Researcher: The target is a SelB C-terminal domain-containing protein from Burkholderiales.

Target sequence: ARARARGEPEERVRQVLRKLLRRGEVAQVVKDLFYHRERVAELVALAIDLAARPEGLNAAAFRDATGLGRKRAIQILEFFDRTGLTRRLRDTHVLRNDSAYLGAGQAVS

Starting nanobody, numbered sequentially: QVQLQESGGGLVQAGGSLRLSCAASGSLDGIYIMTWYRQAPGKQREWVATMSSSGFTLYASSVEGRFTLSRDNAKNTVYLQMNSLKPEDTAVYYCNLKINRQHYWGQGTQVTVSS

Modeller: All structures and binding outcomes here are computed predictions, not laboratory measurements.

Researcher: Does mutating the binder's serine 52 to glutamate send binding up, down or leave it flat?

Modeller: Sharply down, by prediction. Ser52, in CDR2, rests against Ala45 on a target helix, and with glutamate the model finds no reliable binding position. A long, charged side chain probably fits poorly so close to the helix.

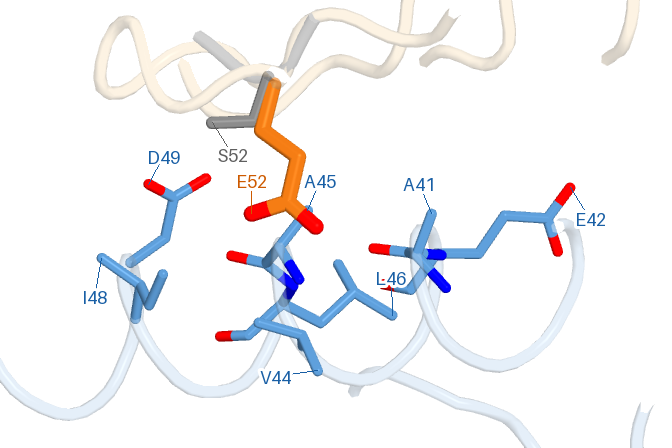
Serine 52 to glutamate, overlaid on the parent's pose near target Ala45 and Asp49, with the old side chain gray, the new orange and target residues blue. Dashes in these pictures mark polar contacts in a single prediction; the discussion ignores those that don't recur across predictions.

Researcher: Does arginine 101 to phenylalanine make a better binder than the parent sequence?

Modeller: No, they're predicted to be on par. This CDR3 arginine only grazes the target from Asp64 to Gly67. The ring settles against target Asp64 and Ala65, and binder Lys98 no longer sits near the like-charged target Arg39, but neither change brings a net gain.

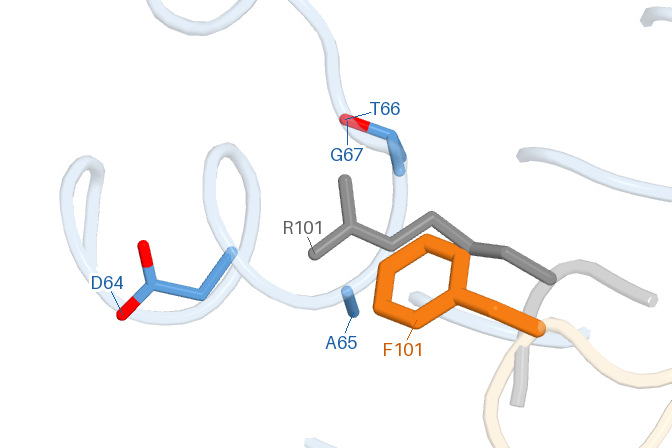
Arginine 101 to phenylalanine, beside target Asp64 to Gly67.

Researcher: Is serine 52 to lysine an improvement?

Modeller: No, it's a large predicted step backward. Serine's snug contact with target Ala45 gives way to a complex the model cannot place reliably. Both charges fare badly, so the trouble may be length, or burying any charge here.

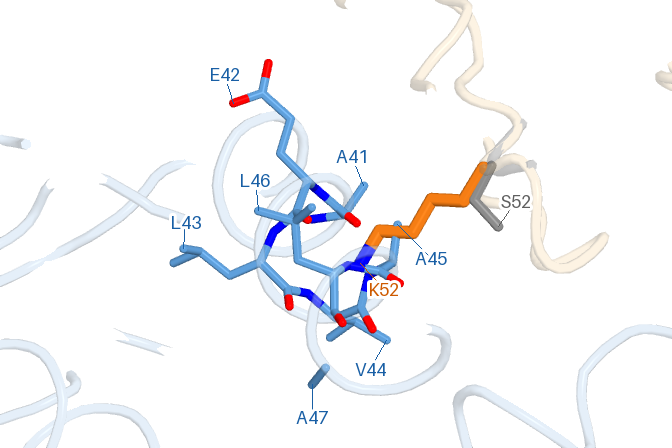
Serine 52 to lysine, overlaid on the parent's pose near target Ala41 to Ala47.

Researcher: How would you rate serine 52 to aspartate?

Modeller: Very harmful, the model suggests, again with no dependable pose. Aspartate is short, so length alone is an unlikely explanation. Its charge would lie against target Ala45 and near the acidic Asp49, which is probably costly.

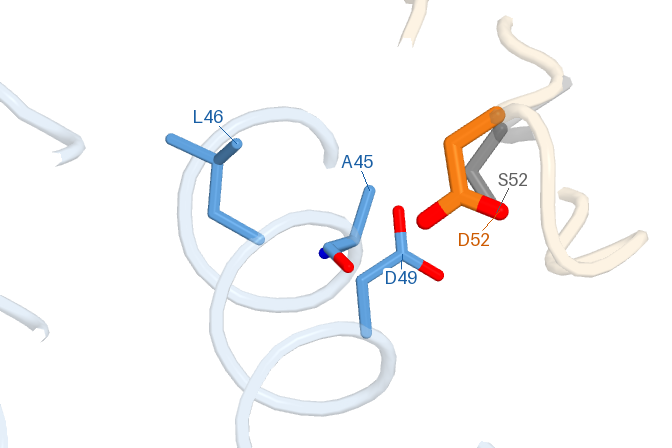
Serine 52 to aspartate, overlaid on the parent's pose near target Ala45, Leu46 and Asp49.

Researcher: Does arginine 101 to proline reduce affinity?

Modeller: No, predicted affinity seems steady. Proline makes no lasting target contact, while binder Asn100 gains a hydrogen bond to the target's Asp64 backbone. Binder Phe56 leaves target Tyr101, and binder Lys98 leaves target Arg39. Arginine's light touch appears dispensable.

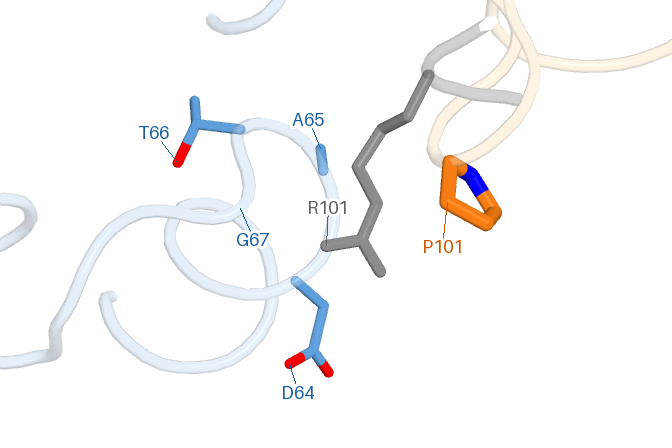
Arginine 101 to proline, beside target Asp64 to Gly67.

Researcher: How does arginine 101 to glycine affect recognition of the target?

Modeller: Predicted recognition suffers. Glycine forms a backbone hydrogen bond with target Ala65, but the binder shifts. Its Tyr37 trades target Glu38 for a hydrogen bond to Glu42, which binder Thr35 also gains, and its Trp47 loses target Arg37. Since proline and phenylalanine are tolerated, glycine's flexibility may be the problem.

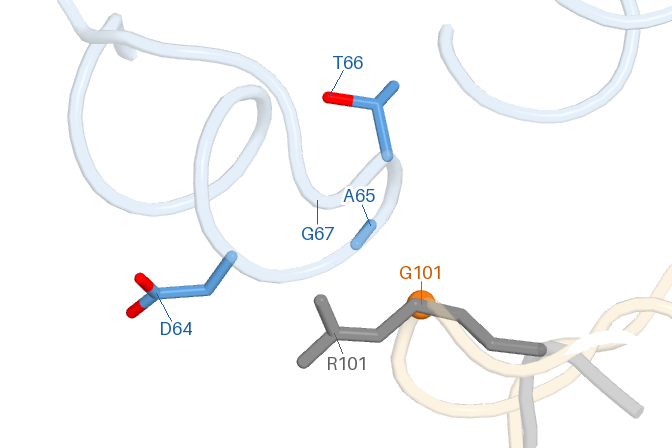
Arginine 101 to glycine, beside target Asp64 to Gly67.

Researcher: Up, down or flat for tyrosine 59 to phenylalanine?

Modeller: Flat, in the prediction. This CDR2 residue hydrogen-bonds to target Arg37 through its backbone, which phenylalanine does equally well without the hydroxyl.

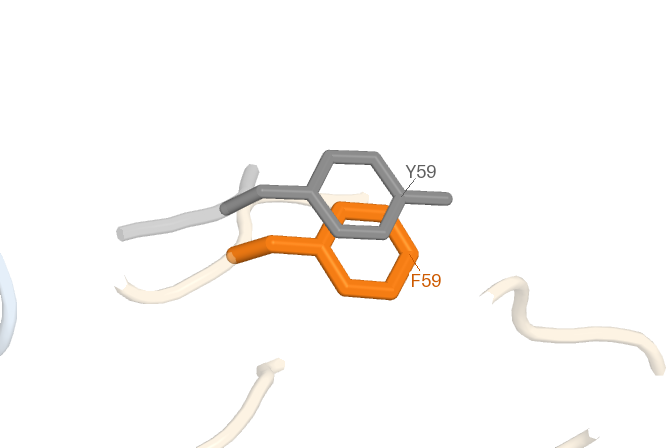
Tyrosine 59 to phenylalanine, with no target residue close enough to be drawn.

Researcher: Is the serine 52 to arginine variant a better binder?

Modeller: No, it's predicted to be far poorer, with no trustworthy pose. Where serine nestles against target Ala45, arginine brings both bulk and charge. The starting design remains the parent sequence.

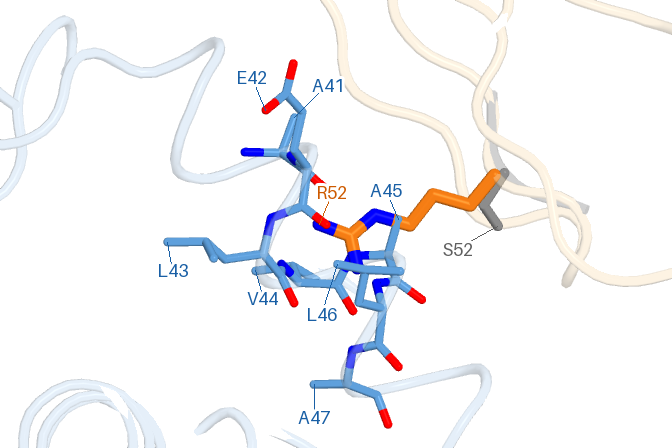
Serine 52 to arginine, overlaid on the parent's pose near target Ala41 to Ala47.

Researcher: Does asparagine 100 to arginine improve on the parent sequence?

Modeller: Yes, it's a predicted improvement, and it carries forward. In the parent, this CDR3 asparagine has no stable contact, whereas arginine hydrogen-bonds to the target's Asp64 backbone.

The binder also repositions. Its framework Glu46 forms a salt bridge with target Arg37, its Trp47 meets target Leu21, and its Ile31 moves from target Asp49 to Ala65. Binder Tyr37 loses its hydrogen bond to target Glu38, and binder Phe56 leaves target Val44. The gain may reflect this whole rearrangement.

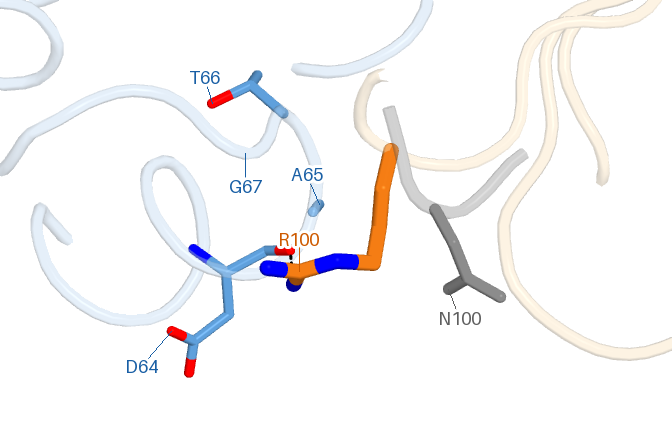
Asparagine 100 to arginine, with the old binder overlaid on the new pose near target Asp64 to Gly67.

Researcher: What's your rating of isoleucine 33 to valine?

Modeller: Beneficial, by prediction, so this becomes the parent sequence. The smaller CDR1 residue keeps isoleucine's contacts with target Glu42, Ala45 and Leu46. Binder Ser52 and the Ser53 backbone gain hydrogen bonds to target Asp49, while binder Ile31 swaps target Ala65 for Leu50 and binder Phe56 leaves target Ala45. Removing one carbon may let CDR2 sit better against the helix.

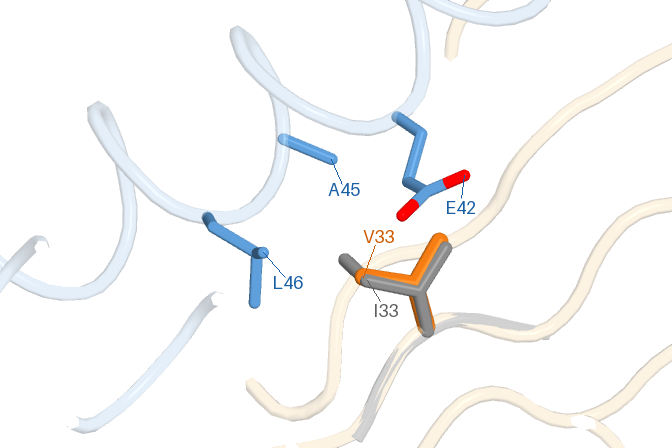
Isoleucine 33 to valine, beside target Glu42, Ala45 and Leu46.

Researcher: In this new parent sequence, does serine 52 to arginine reduce affinity?

Modeller: Yes, predicted affinity drops steeply. Serine now both touches target Ala45 and hydrogen-bonds to Asp49. Arginine could in principle pair with that aspartate, but no reliable pose emerges, suggesting there is still no room.

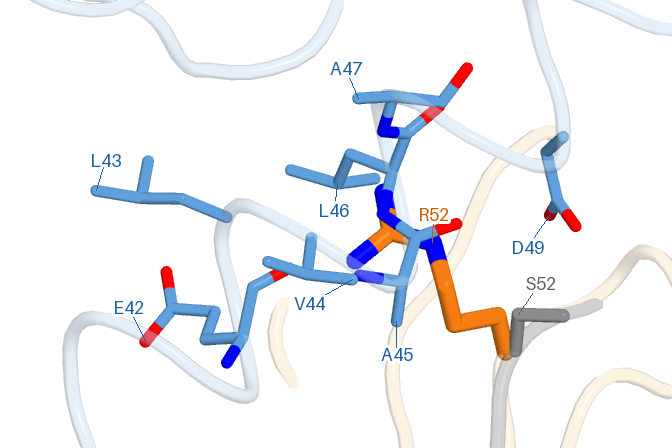
Serine 52 to arginine, overlaid on the parent's pose near target Ala45 and Asp49.

Researcher: What does threonine 50 to arginine do to recognition?

Modeller: Modelled recognition suffers badly, and the binder has no convincing placement. This CDR2 threonine only brushes target Ala41 and Ala45. Such light contact need not mean spare space, and arginine probably collides with the helix.

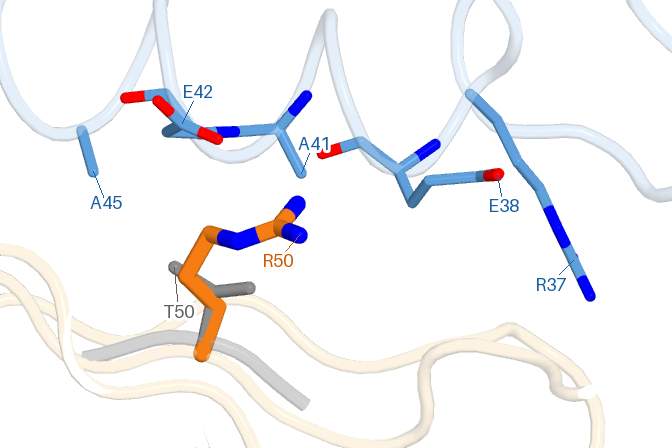
Threonine 50 to arginine, overlaid on the parent's pose near target Ala41, Glu42 and Ala45.

Researcher: Which way does serine 53 to glycine move binding?

Modeller: The prediction is flat. This CDR2 serine hydrogen-bonds to target Asp49 through both side chain and backbone, while glycine hardly reaches it. Neighbouring binder residues may hold Asp49 well enough.

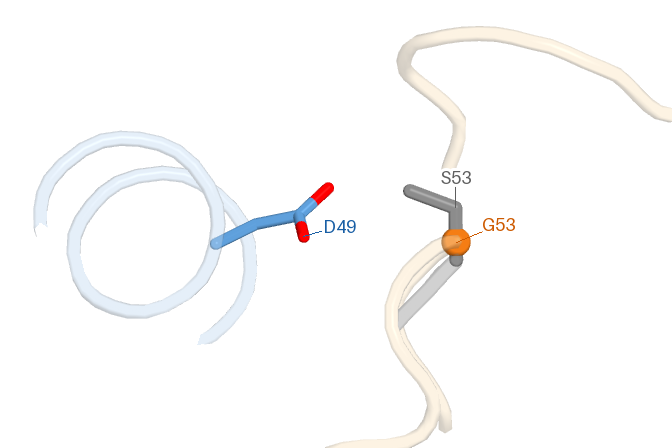
Serine 53 to glycine, beside target Asp49.

Researcher: Does lysine 98 to phenylalanine give a better binder?

Modeller: No, the two are on par in the model. This CDR3 lysine forms a salt bridge with target Glu42 and hydrogen-bonds to the Thr66 backbone, but lies near the positive Arg39. Phenylalanine instead lies against target Glu42, Leu46 and Thr66. Binder Arg101 takes over Arg100's bond to target Asp64, and binder Ile31 regains target Asp49. Added packing and relief from repulsion plausibly offset the lost polar bonds.

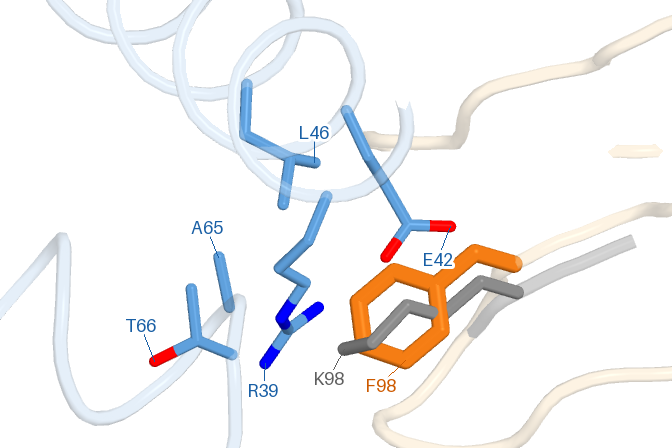
Lysine 98 to phenylalanine, among target Arg39, Glu42, Leu46 and Thr66.

Researcher: Is leucine 58 to valine an improvement?

Modeller: No, it's a predicted step backward. This CDR2 leucine reaches a hydrophobic patch of target Leu17, Leu21, Ala41 and Val44, of which valine keeps only Ala41. The pose shifts: binder Phe56 gains target Ala45 and Gly105, but the binder's Glu46, Trp47 and Val33 lose target Arg37, Leu21 and Ala45, respectively. Leucine's reach seems to anchor this side.

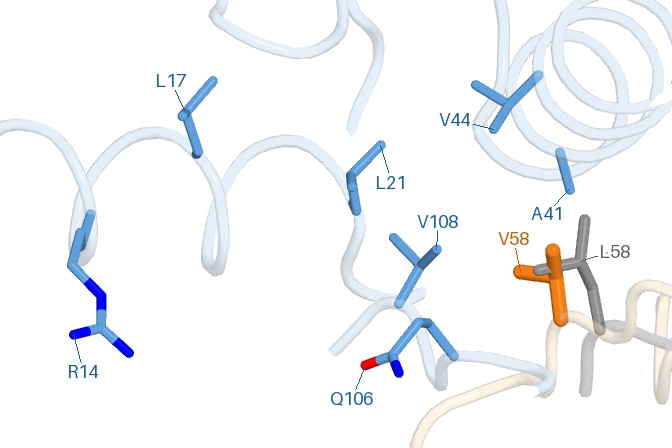
Leucine 58 to valine, near target Leu17, Leu21, Ala41 and Val44.

Researcher: How do you rate serine 52 to asparagine?

Modeller: Beneficial, according to the model, and it joins the parent sequence. Serine's hydrogen bond to target Asp49 gives way to one with the Ala45 backbone, and asparagine fits against both residues. That comes despite binder Ser53 and Ser54 losing backbone bonds to Asp49, and binder Ile31 leaving target Leu50. Asparagine is compact, neutral and able to donate hydrogen bonds, which may separate it from the similarly sized aspartate, though that variant has a different parent.

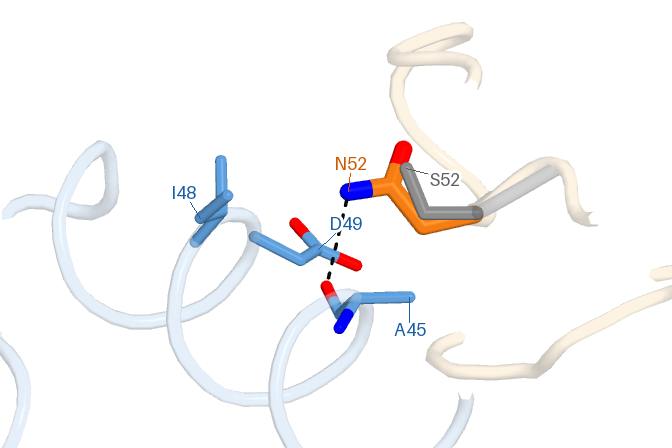
Serine 52 to asparagine, beside target Ala45, Ile48 and Asp49.

Researcher: With those mutations in place, does arginine 101 to glycine reduce affinity?

Modeller: Yes, predicted affinity falls sharply. Arginine rests on target Gly67, whereas glycine makes backbone hydrogen bonds with target Asp64 and Ala65. Binder Ile31 gains target Asp49 and Leu50, and binder Thr35 bonds to target Glu42. However, the binder's Glu46 loses its salt bridge to target Arg37, its Leu58 loses target Leu21, and its Lys98 loses the bond to target Thr66. Again, a looser loop may gain local bonds at the expense of the wider fit.

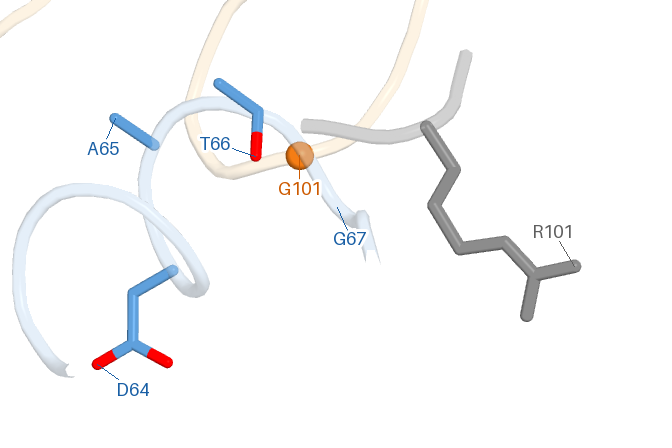
Arginine 101 to glycine in the updated parent, beside target Asp64 to Gly67.

Researcher: Which design comes out best overall?

Modeller: The one combining asparagine 100 to arginine, isoleucine 33 to valine and serine 52 to asparagine. It is predicted to bind far better than the start, with a confidently modelled interface.

Final sequence: QVQLQESGGGLVQAGGSLRLSCAASGSLDGIYVMTWYRQAPGKQREWVATMNSSGFTLYASSVEGRFTLSRDNAKNTVYLQMNSLKPEDTAVYYCNLKIRRQHYWGQGTQVTVSS

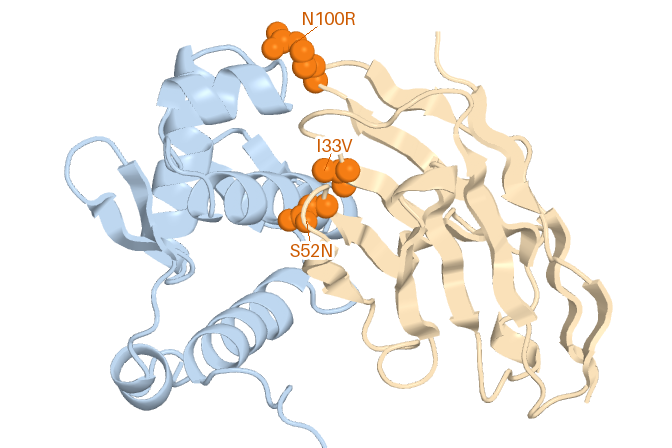
The final complex, with the target pale blue, the binder pale orange and side chains that differ from the start as orange spheres.

Researcher: What does this target want from a binder?

Modeller: The predictions favor compact, uncharged side chains against the target helix around Ala45: valine at binder position 33, asparagine at 52, and threonine rather than arginine at 50. They favor leucine's reach at 58, covering target Leu17, Leu21 and Ala41, and arginine at 100, bonding to the target's Asp64 backbone. The best pose also has binder Trp47 and Phe56 on the target's hydrophobic surface, and binder Glu46 paired with target Arg37, though no variant tests those positions.

Binder positions 53, 59 and 98 tolerate the substitutions tried. The things to avoid are charge at 52, arginine at 50, shortening 58 to valine, and glycine at 101.